The target is an M67 family peptidase from Nitrososphaerota.

Target sequence: MSEITLLITENQIDTLIRSTKEDFPNESCSLLLGSIVDDEYHVKVLKKMENKAQSEYSFHMDSDELMKVYKWASDNGLDVVGVYHSHSEGSNPSDTDLTFMKINPVIWLIYDVSKSTYRAFLLVQDCLKEIKIKISKD

Starting nanobody, numbered sequentially along the chain: QVQLVESGGGLVQAGGSLRLSCVVSGSYFSLFPKGWYRQAPGKQRELVAAITTDGGTVYVDSVKGRFTISKDNAKKTVYLQMNSLKPEDTADYFCNLIMPLYDPREVWGQGTQVTVSS

Modelled complex:
């Protein structure tokens, strides 16, 4: 049917990259909140999360903060459509993350600091697939 | 803020059955998938079964066809029906909410011990 697409604005991308620069050399993470309509994942709100791991190579969220963000999203009629995080070089989800993605498929938006590039992925039938990113001005 | 209380474990002969229960406090039960984990002595805690908010289920191969995960949203309870139990199922069993990028070392209940004798 339609191609799976992440829809995000230039301002939202800039905000995520700025957060990455502020947290460097530690990994930065944000939740992407919005709506899922057919195969379109619309980002409406960004929620920056604290990296409890304090690591260049991994990111662990505080469980209480994560639960509060999920509750807030639900109260405001928003889905958690994805997770943004940065890596100093390359990136793959952890085995734990892949298990979660099988159960709750969300988009992973990954910023590679070394190359200053970003890519989006979704787990489809146990395969990690790269997802089209559509960037709009606003 | 989240409390997890597991129960229903015990000593059972191989081939027997047990039903585990886990009560989750707070208002977060319906927002996340739930999982059952087990930890045998000297081993790492591992996921055994999971149930999504919409009722979908996932099992590790070693328990498929023998274990069934289910939930009751009104009671904020997740269950694990364990049939055809084997000595290798002997472990402490724990439940938890399944969250992305979560450090599982932060919040766990006491667990419930399952011992399967030959």
């Amino acid at each position: 049917m339609s191609e799976i697409t992440l829809l995000i604005t230039e301002n939202q991308i800039d905000t995520l990259i700025r957060s990455t620069k502020e947290d460097f050399p530690n990994e930065s993470c944000s939740l992407l909140l919005g709506s899922i309509v057919d195969d379109e994942y619309h980002v409406k709100v960004l929620k920056k999360m604290e990296n409890k791991a304090q690591s260049e190579y991994s990111f662990h969220m505080d469980s209480d903060e994560l639960m509060k963000v999920y509750k807030w999203a639900s109260d405001n009629g928003l889905d958690v459509v994805g997770v943004y995080h940065s890596h100093s070089e390359g990136s793959n989800p952890s085995d734990t993350d892949l298990t979660f993605m099988k159960i709750n498929p969300v988009i992973w938006l990954i910023y590679d600091v070394s190359k200053s590039t970003y890519r989006a992925f979704l787990l489809v039938q146990d395969c990690l697939k790269e997802i089209k990113i559509k960037i709009s001005k606003d | 803020q989240v409390q997890l209380v597991e129960s229903g474990g015990g000593l059972v002969q191989a081939g027997g059955s047990l039903r585990l229960s886990c009560v989750v406090s707070g208002s977060y039960f319906s927002l996340f998938p739930k999982g059952w984990y087990r930890q045998a002595p000297g081993k790492q805690r591992e996921l055994v079964a999971a149930i999504t908010t919409d009722g979908g289920t996932v099992y590790v191969d070693s328990v498929k066809g023998r274990f069934t995960i289910s939930k009751d949203n009104a009671k904020k309870t997740v269950y694990l029906q364990m049939n055809s139990l084997k000595p290798e199922d002997t472990a402490d069993y724990f439940c938890n909410l399944i969250m992305p990028l979560y450090d599982p070392r932060e919040v766990w209940g006491q667990g419930t011990q399952v011992t399967v004798s030959s």

All structures and effects on binding described here are computed, not measured.

The first candidate carries Pro33Glu in CDR1, and computed binding goes down. The proline rests against target Phe100, Ile103 and Asn104, whereas with glutamate the binder cannot be placed reliably. A charge probably suits this largely nonpolar patch poorly, and the starting design remains the baseline.

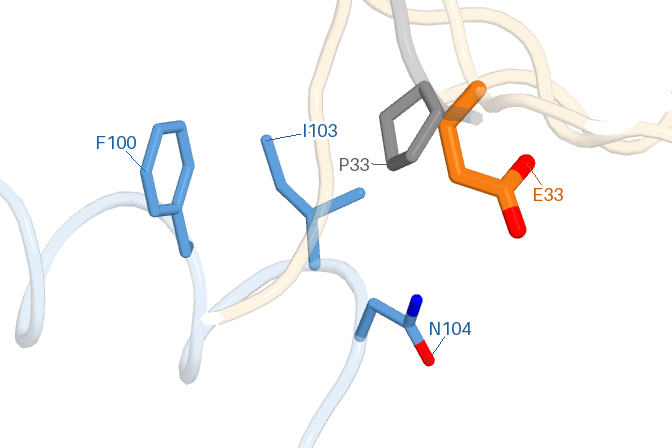
Pro33Glu, with the old side chain in gray, the new one in orange, and target Phe100, Ile103 and Asn104 in blue. Each close-up shows one of several predicted models, with close polar atoms joined by dashes; some don't hold up in repeat predictions, and the text doesn't count them.

Leu101Phe, in CDR3, is expected to enhance affinity. Leucine contacts target Met61 and Trp108 and makes a main-chain hydrogen bond with Met61. Phenylalanine keeps all of this and also reaches target Leu31, Phe59 and Val83, so the larger ring appears to fill a hydrophobic pocket more completely. This candidate becomes the baseline.

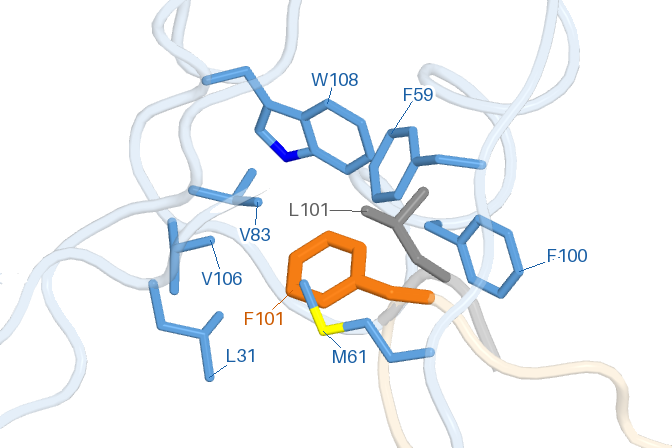
Leu101Phe among target Leu31, Phe59, Met61, Val83 and Trp108.

With Pro33Leu in CDR1, computed binding drops. In this baseline the proline only grazes target Ile103 and Asn104, yet leucine leaves the complex without a dependable pose. The contacts do not explain the loss, and proline stays.

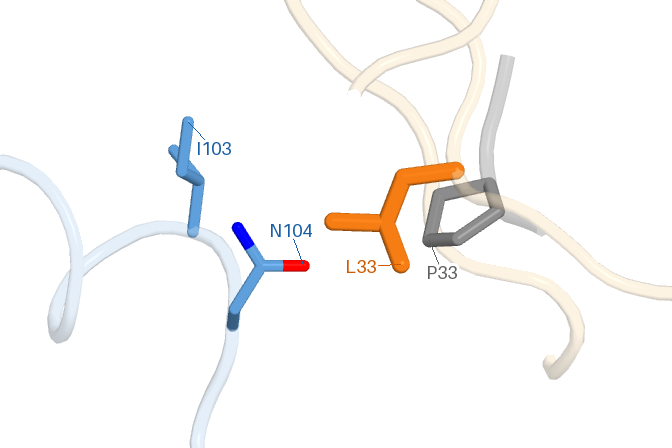
Pro33Leu beside target Ile103 and Asn104.

Computed binding goes up with Tyr102Val in CDR3. Tyrosine lies against target Ser63, and valine keeps that contact while adding Leu66 on the same helix. A compact, branched side chain may settle there more easily than a long aromatic one. The edit is carried forward.

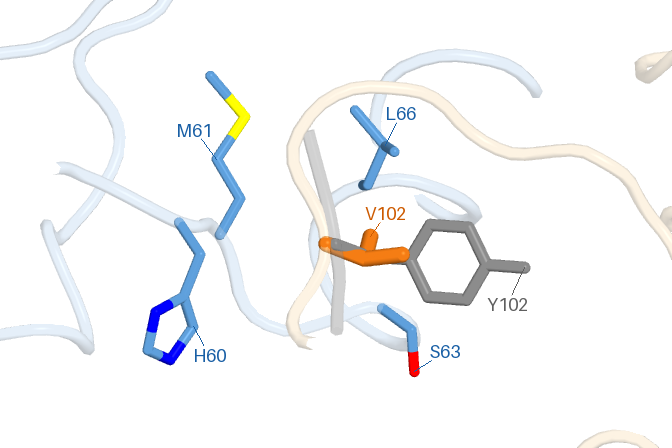
Tyr102Val near target His60, Met61, Ser63 and Leu66.

Met99Leu, also in CDR3, raises computed binding and joins the baseline. Both side chains touch target Ser63 and Met67, and elsewhere binder Leu31 loses contact with target Tyr70, so the contacts offer no clear reason. Leucine may simply present a similar nonpolar surface with less flexibility.

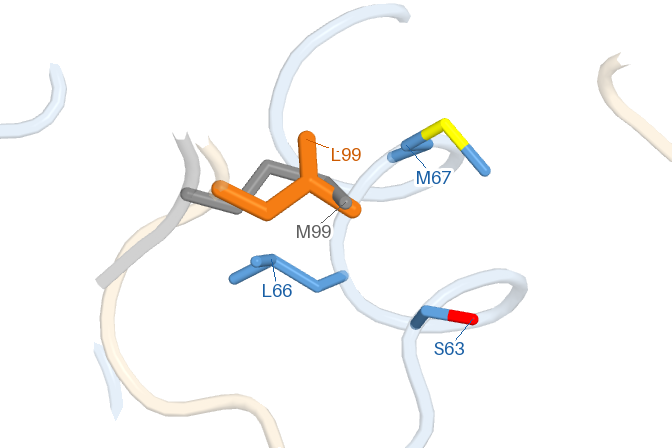
Met99Leu alongside target Ser63, Leu66 and Met67.

The CDR2 edit Ala50Leu is expected to enhance affinity. Alanine makes no consistent contact with the target, while leucine extends to target Ile103, plausibly burying more of that hydrophobic side chain. Binder Phe101 also picks up target Val106. The baseline now includes Leu50.

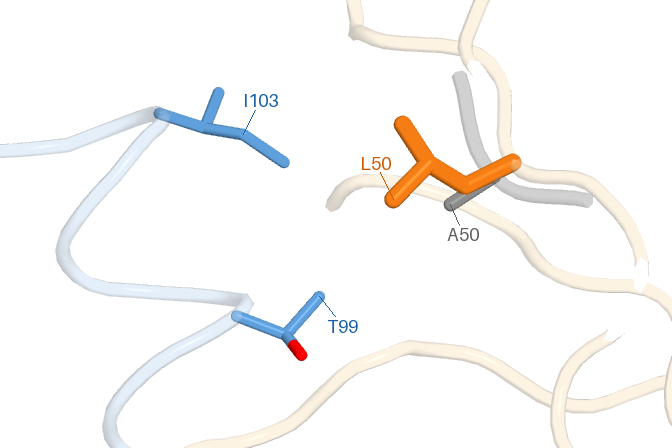
Ala50Leu with target Thr99 and Ile103.

The next candidate combines Tyr28Asn + Phe101Met, in CDR1 and CDR3, and computed binding falls sharply. Tyrosine spans target Met67, Lys68 and Lys71, whereas asparagine keeps only Met67, hydrogen bonding to its backbone. Methionine stays in the pocket but trades target Leu31, Val83 and Val106 for Cys29, His85 and Phe100, and the baseline's backbone hydrogen bond to target Asp97 disappears. Losing either ring could be costly, but this pair cannot separate them. Neither edit is kept.

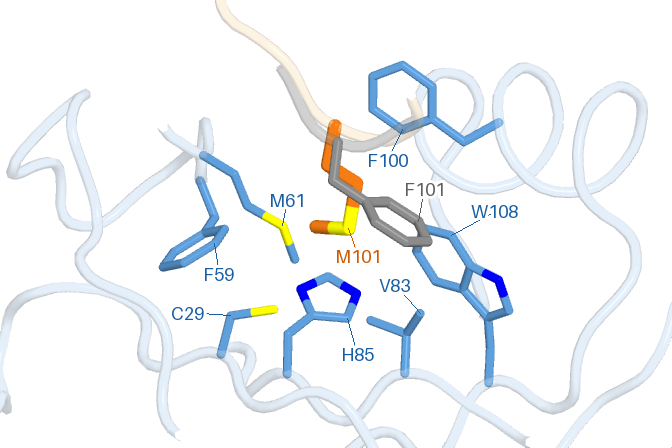
Phe101Met among target Cys29, Phe59, Met61, His85, Phe100 and Trp108.

Pro33Leu returns on the updated baseline, and computed binding goes down. Here proline sits against target Phe100 and Ile103. Leucine only brushes Ile103, and binder Leu50 and Thr52 both lose their hold on that residue. Proline's rigid ring may therefore shape the surrounding binding surface, which would also fit the earlier glutamate and leucine results. The baseline is unchanged.

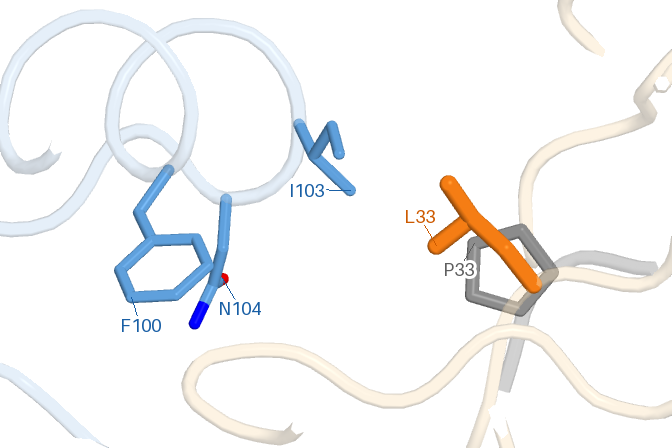
Pro33Leu near target Phe100, Ile103 and Asn104.

Ser27Gly + Leu97Tyr, in CDR1 and CDR3, is expected to enhance affinity. Position 27 stays peripheral, exchanging a glancing contact with target Lys71 for one with Met67. At position 97, leucine hardly reaches target Met67, while tyrosine packs against it. Aromatic rings pair well with methionine, which is a plausible explanation, although neither edit is tested alone. Both enter the baseline.

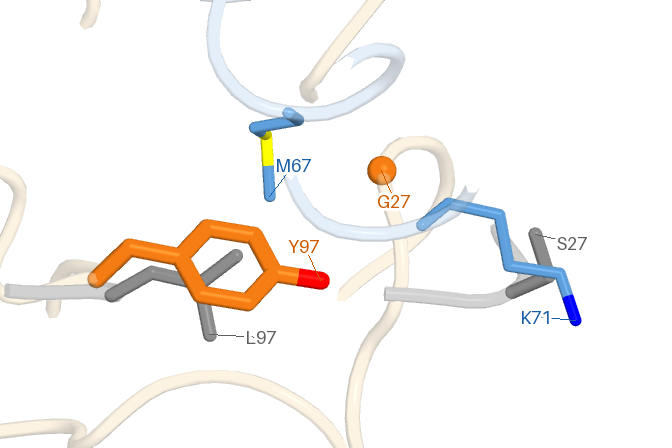
Ser27Gly + Leu97Tyr with target Met67 and Lys71.

Gly27Val lowers computed binding. Glycine skims target Met67 and valine skims Lys71, so direct contacts say little. The CDR1 loop may prefer a backbone conformation that a branched residue adopts less readily, and glycine is retained.

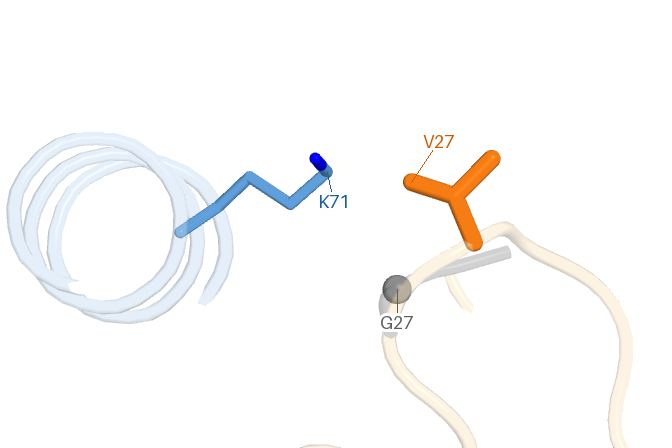
Gly27Val near target Lys71, with the old binder superimposed on the new pose.

In CDR3, Pro104Trp is expected to reduce affinity. Proline has only a marginal contact with target Thr96, and tryptophan finds no stable partner on the target. The edit probably gives up a restraint on the loop for nothing in return, and it is dropped.

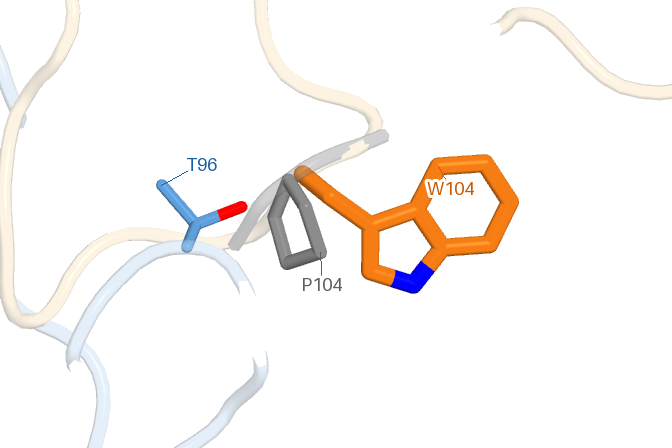
Pro104Trp beside target Thr96.

With Leu99Asn in CDR3, computed binding goes down steeply. Leucine leans on target Met67, while the asparagine candidate has no trustworthy pose to inspect. Since methionine and leucine both fit here, the likely problem is a polar amide at a site that favors nonpolar packing. Leucine stays.

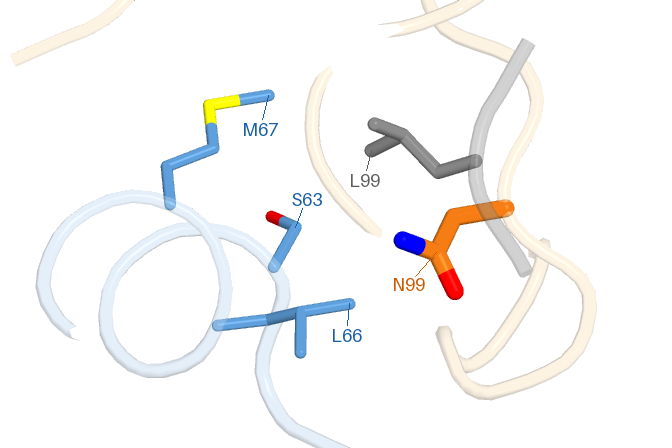
Leu99Asn alongside target Ser63, Leu66 and Met67.

At the neighboring position, Pro100Asp is expected to reduce affinity greatly. The binder's proline nestles against target Leu66 and Phe100, but aspartate makes only fleeting contact with these and Asn104. Binder Phe101 also loses its backbone hydrogen bond to target Asp97. A carboxylate is probably unwelcome between these hydrophobic residues, and the loop may shift as well. The edit is discarded.

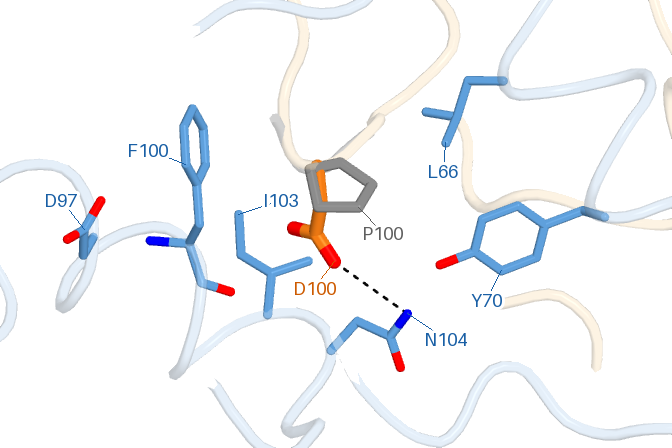
Pro100Asp among target Leu66, Asp97, Phe100 and Asn104.

Phe101Leu restores the starting residue, and computed binding drops by a large margin. Leucine preserves the backbone hydrogen bonds to target Met61 and Asp97 and still touches Met61, Val83 and Trp108, but it loses target Leu31, Phe59 and Val106. New hydrogen bonds from binder Glu106 to target Ser63 do not compensate. This strengthens the inference that filling the pocket matters, and the baseline keeps phenylalanine.

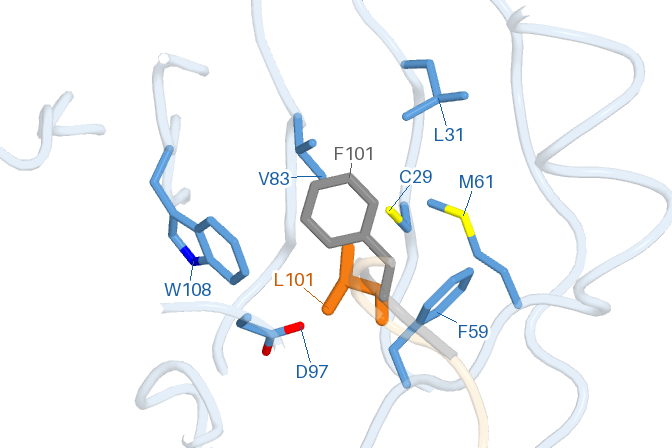
Phe101Leu among target Leu31, Phe59, Met61, Val83, Asp97 and Trp108.

Computed binding goes down with Tyr28Arg in CDR1. Arginine still contacts target Met67 and Lys71 but gives up Lys68, and binder Phe101 exchanges target Val106 for target Met101. A positive charge beside the lysines is likely less comfortable than a neutral ring lying along their aliphatic stems. Tyrosine remains.

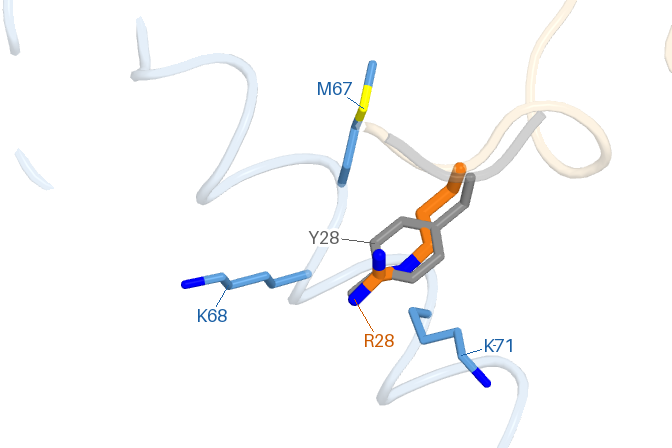
Tyr28Arg with target Met67, Lys68 and Lys71.

Pro100Val, in CDR3, is expected to reduce affinity substantially and is not kept. Valine retains target Phe100 but leaves Leu66 for Ile103 and Asn104. Meanwhile, binder Pro33 loses target Phe100 and Ile103, and binder Leu50 loses Ile103 too. Because nonpolar valine and charged aspartate both do poorly, proline's shape and backbone constraint seem to matter beyond its hydrophobicity.

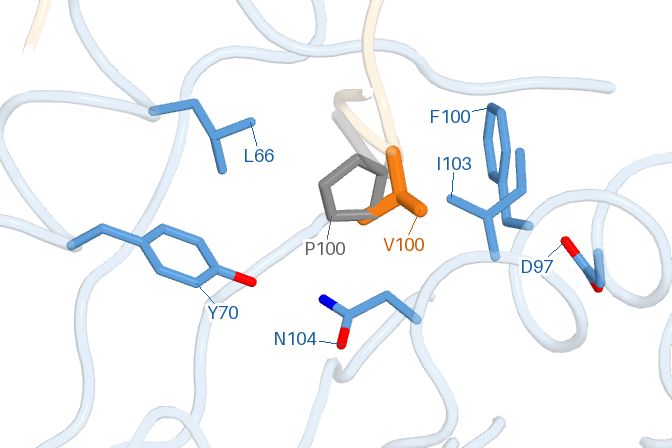
Pro100Val among target Leu66, Phe100, Ile103 and Asn104.

The best design carries Ser27Gly + Ala50Leu + Leu97Tyr + Met99Leu + Leu101Phe + Tyr102Val. Its computed binding is far above that of the starting nanobody, and its interface is predicted with confidence.

Final sequence: QVQLVESGGGLVQAGGSLRLSCVVSGGYFSLFPKGWYRQAPGKQRELVALITTDGGTVYVDSVKGRFTISKDNAKKTVYLQMNSLKPEDTADYFCNYILPFVDPREVWGQGTQVTVSS

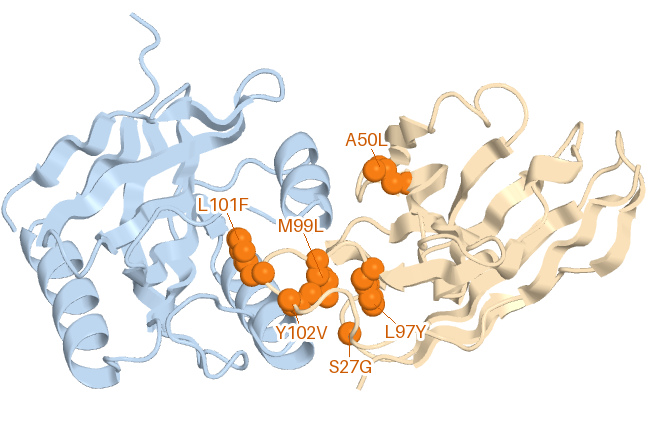
The whole final complex, with the target in pale blue, the binder in pale orange and the side chains that differ from the start as orange spheres.

For this target, the predictions favor a mostly hydrophobic interface centered on CDR3. Binder position 101 does best with phenylalanine, its ring in the pocket formed by target Leu31, Phe59, Met61, Val83, Val106 and Trp108 and its backbone hydrogen bonded to Met61 and Asp97. Around target Met67, they favor aromatic or aliphatic side chains, supplied by binder Tyr28, Tyr97 and Leu99 along with the unedited Phe32. Binder position 102 prefers compact valine to tyrosine, and position 50 benefits from a leucine long enough to reach target Ile103.

The predictions also favor keeping the binder's prolines at 33, 100 and 104, and glycine over valine at 27, probably for loop shape. They argue against charged or polar replacements at 33, 99 and 100, a positive charge at 28, a smaller side chain at 101, and added bulk that finds nothing on the target to rest against.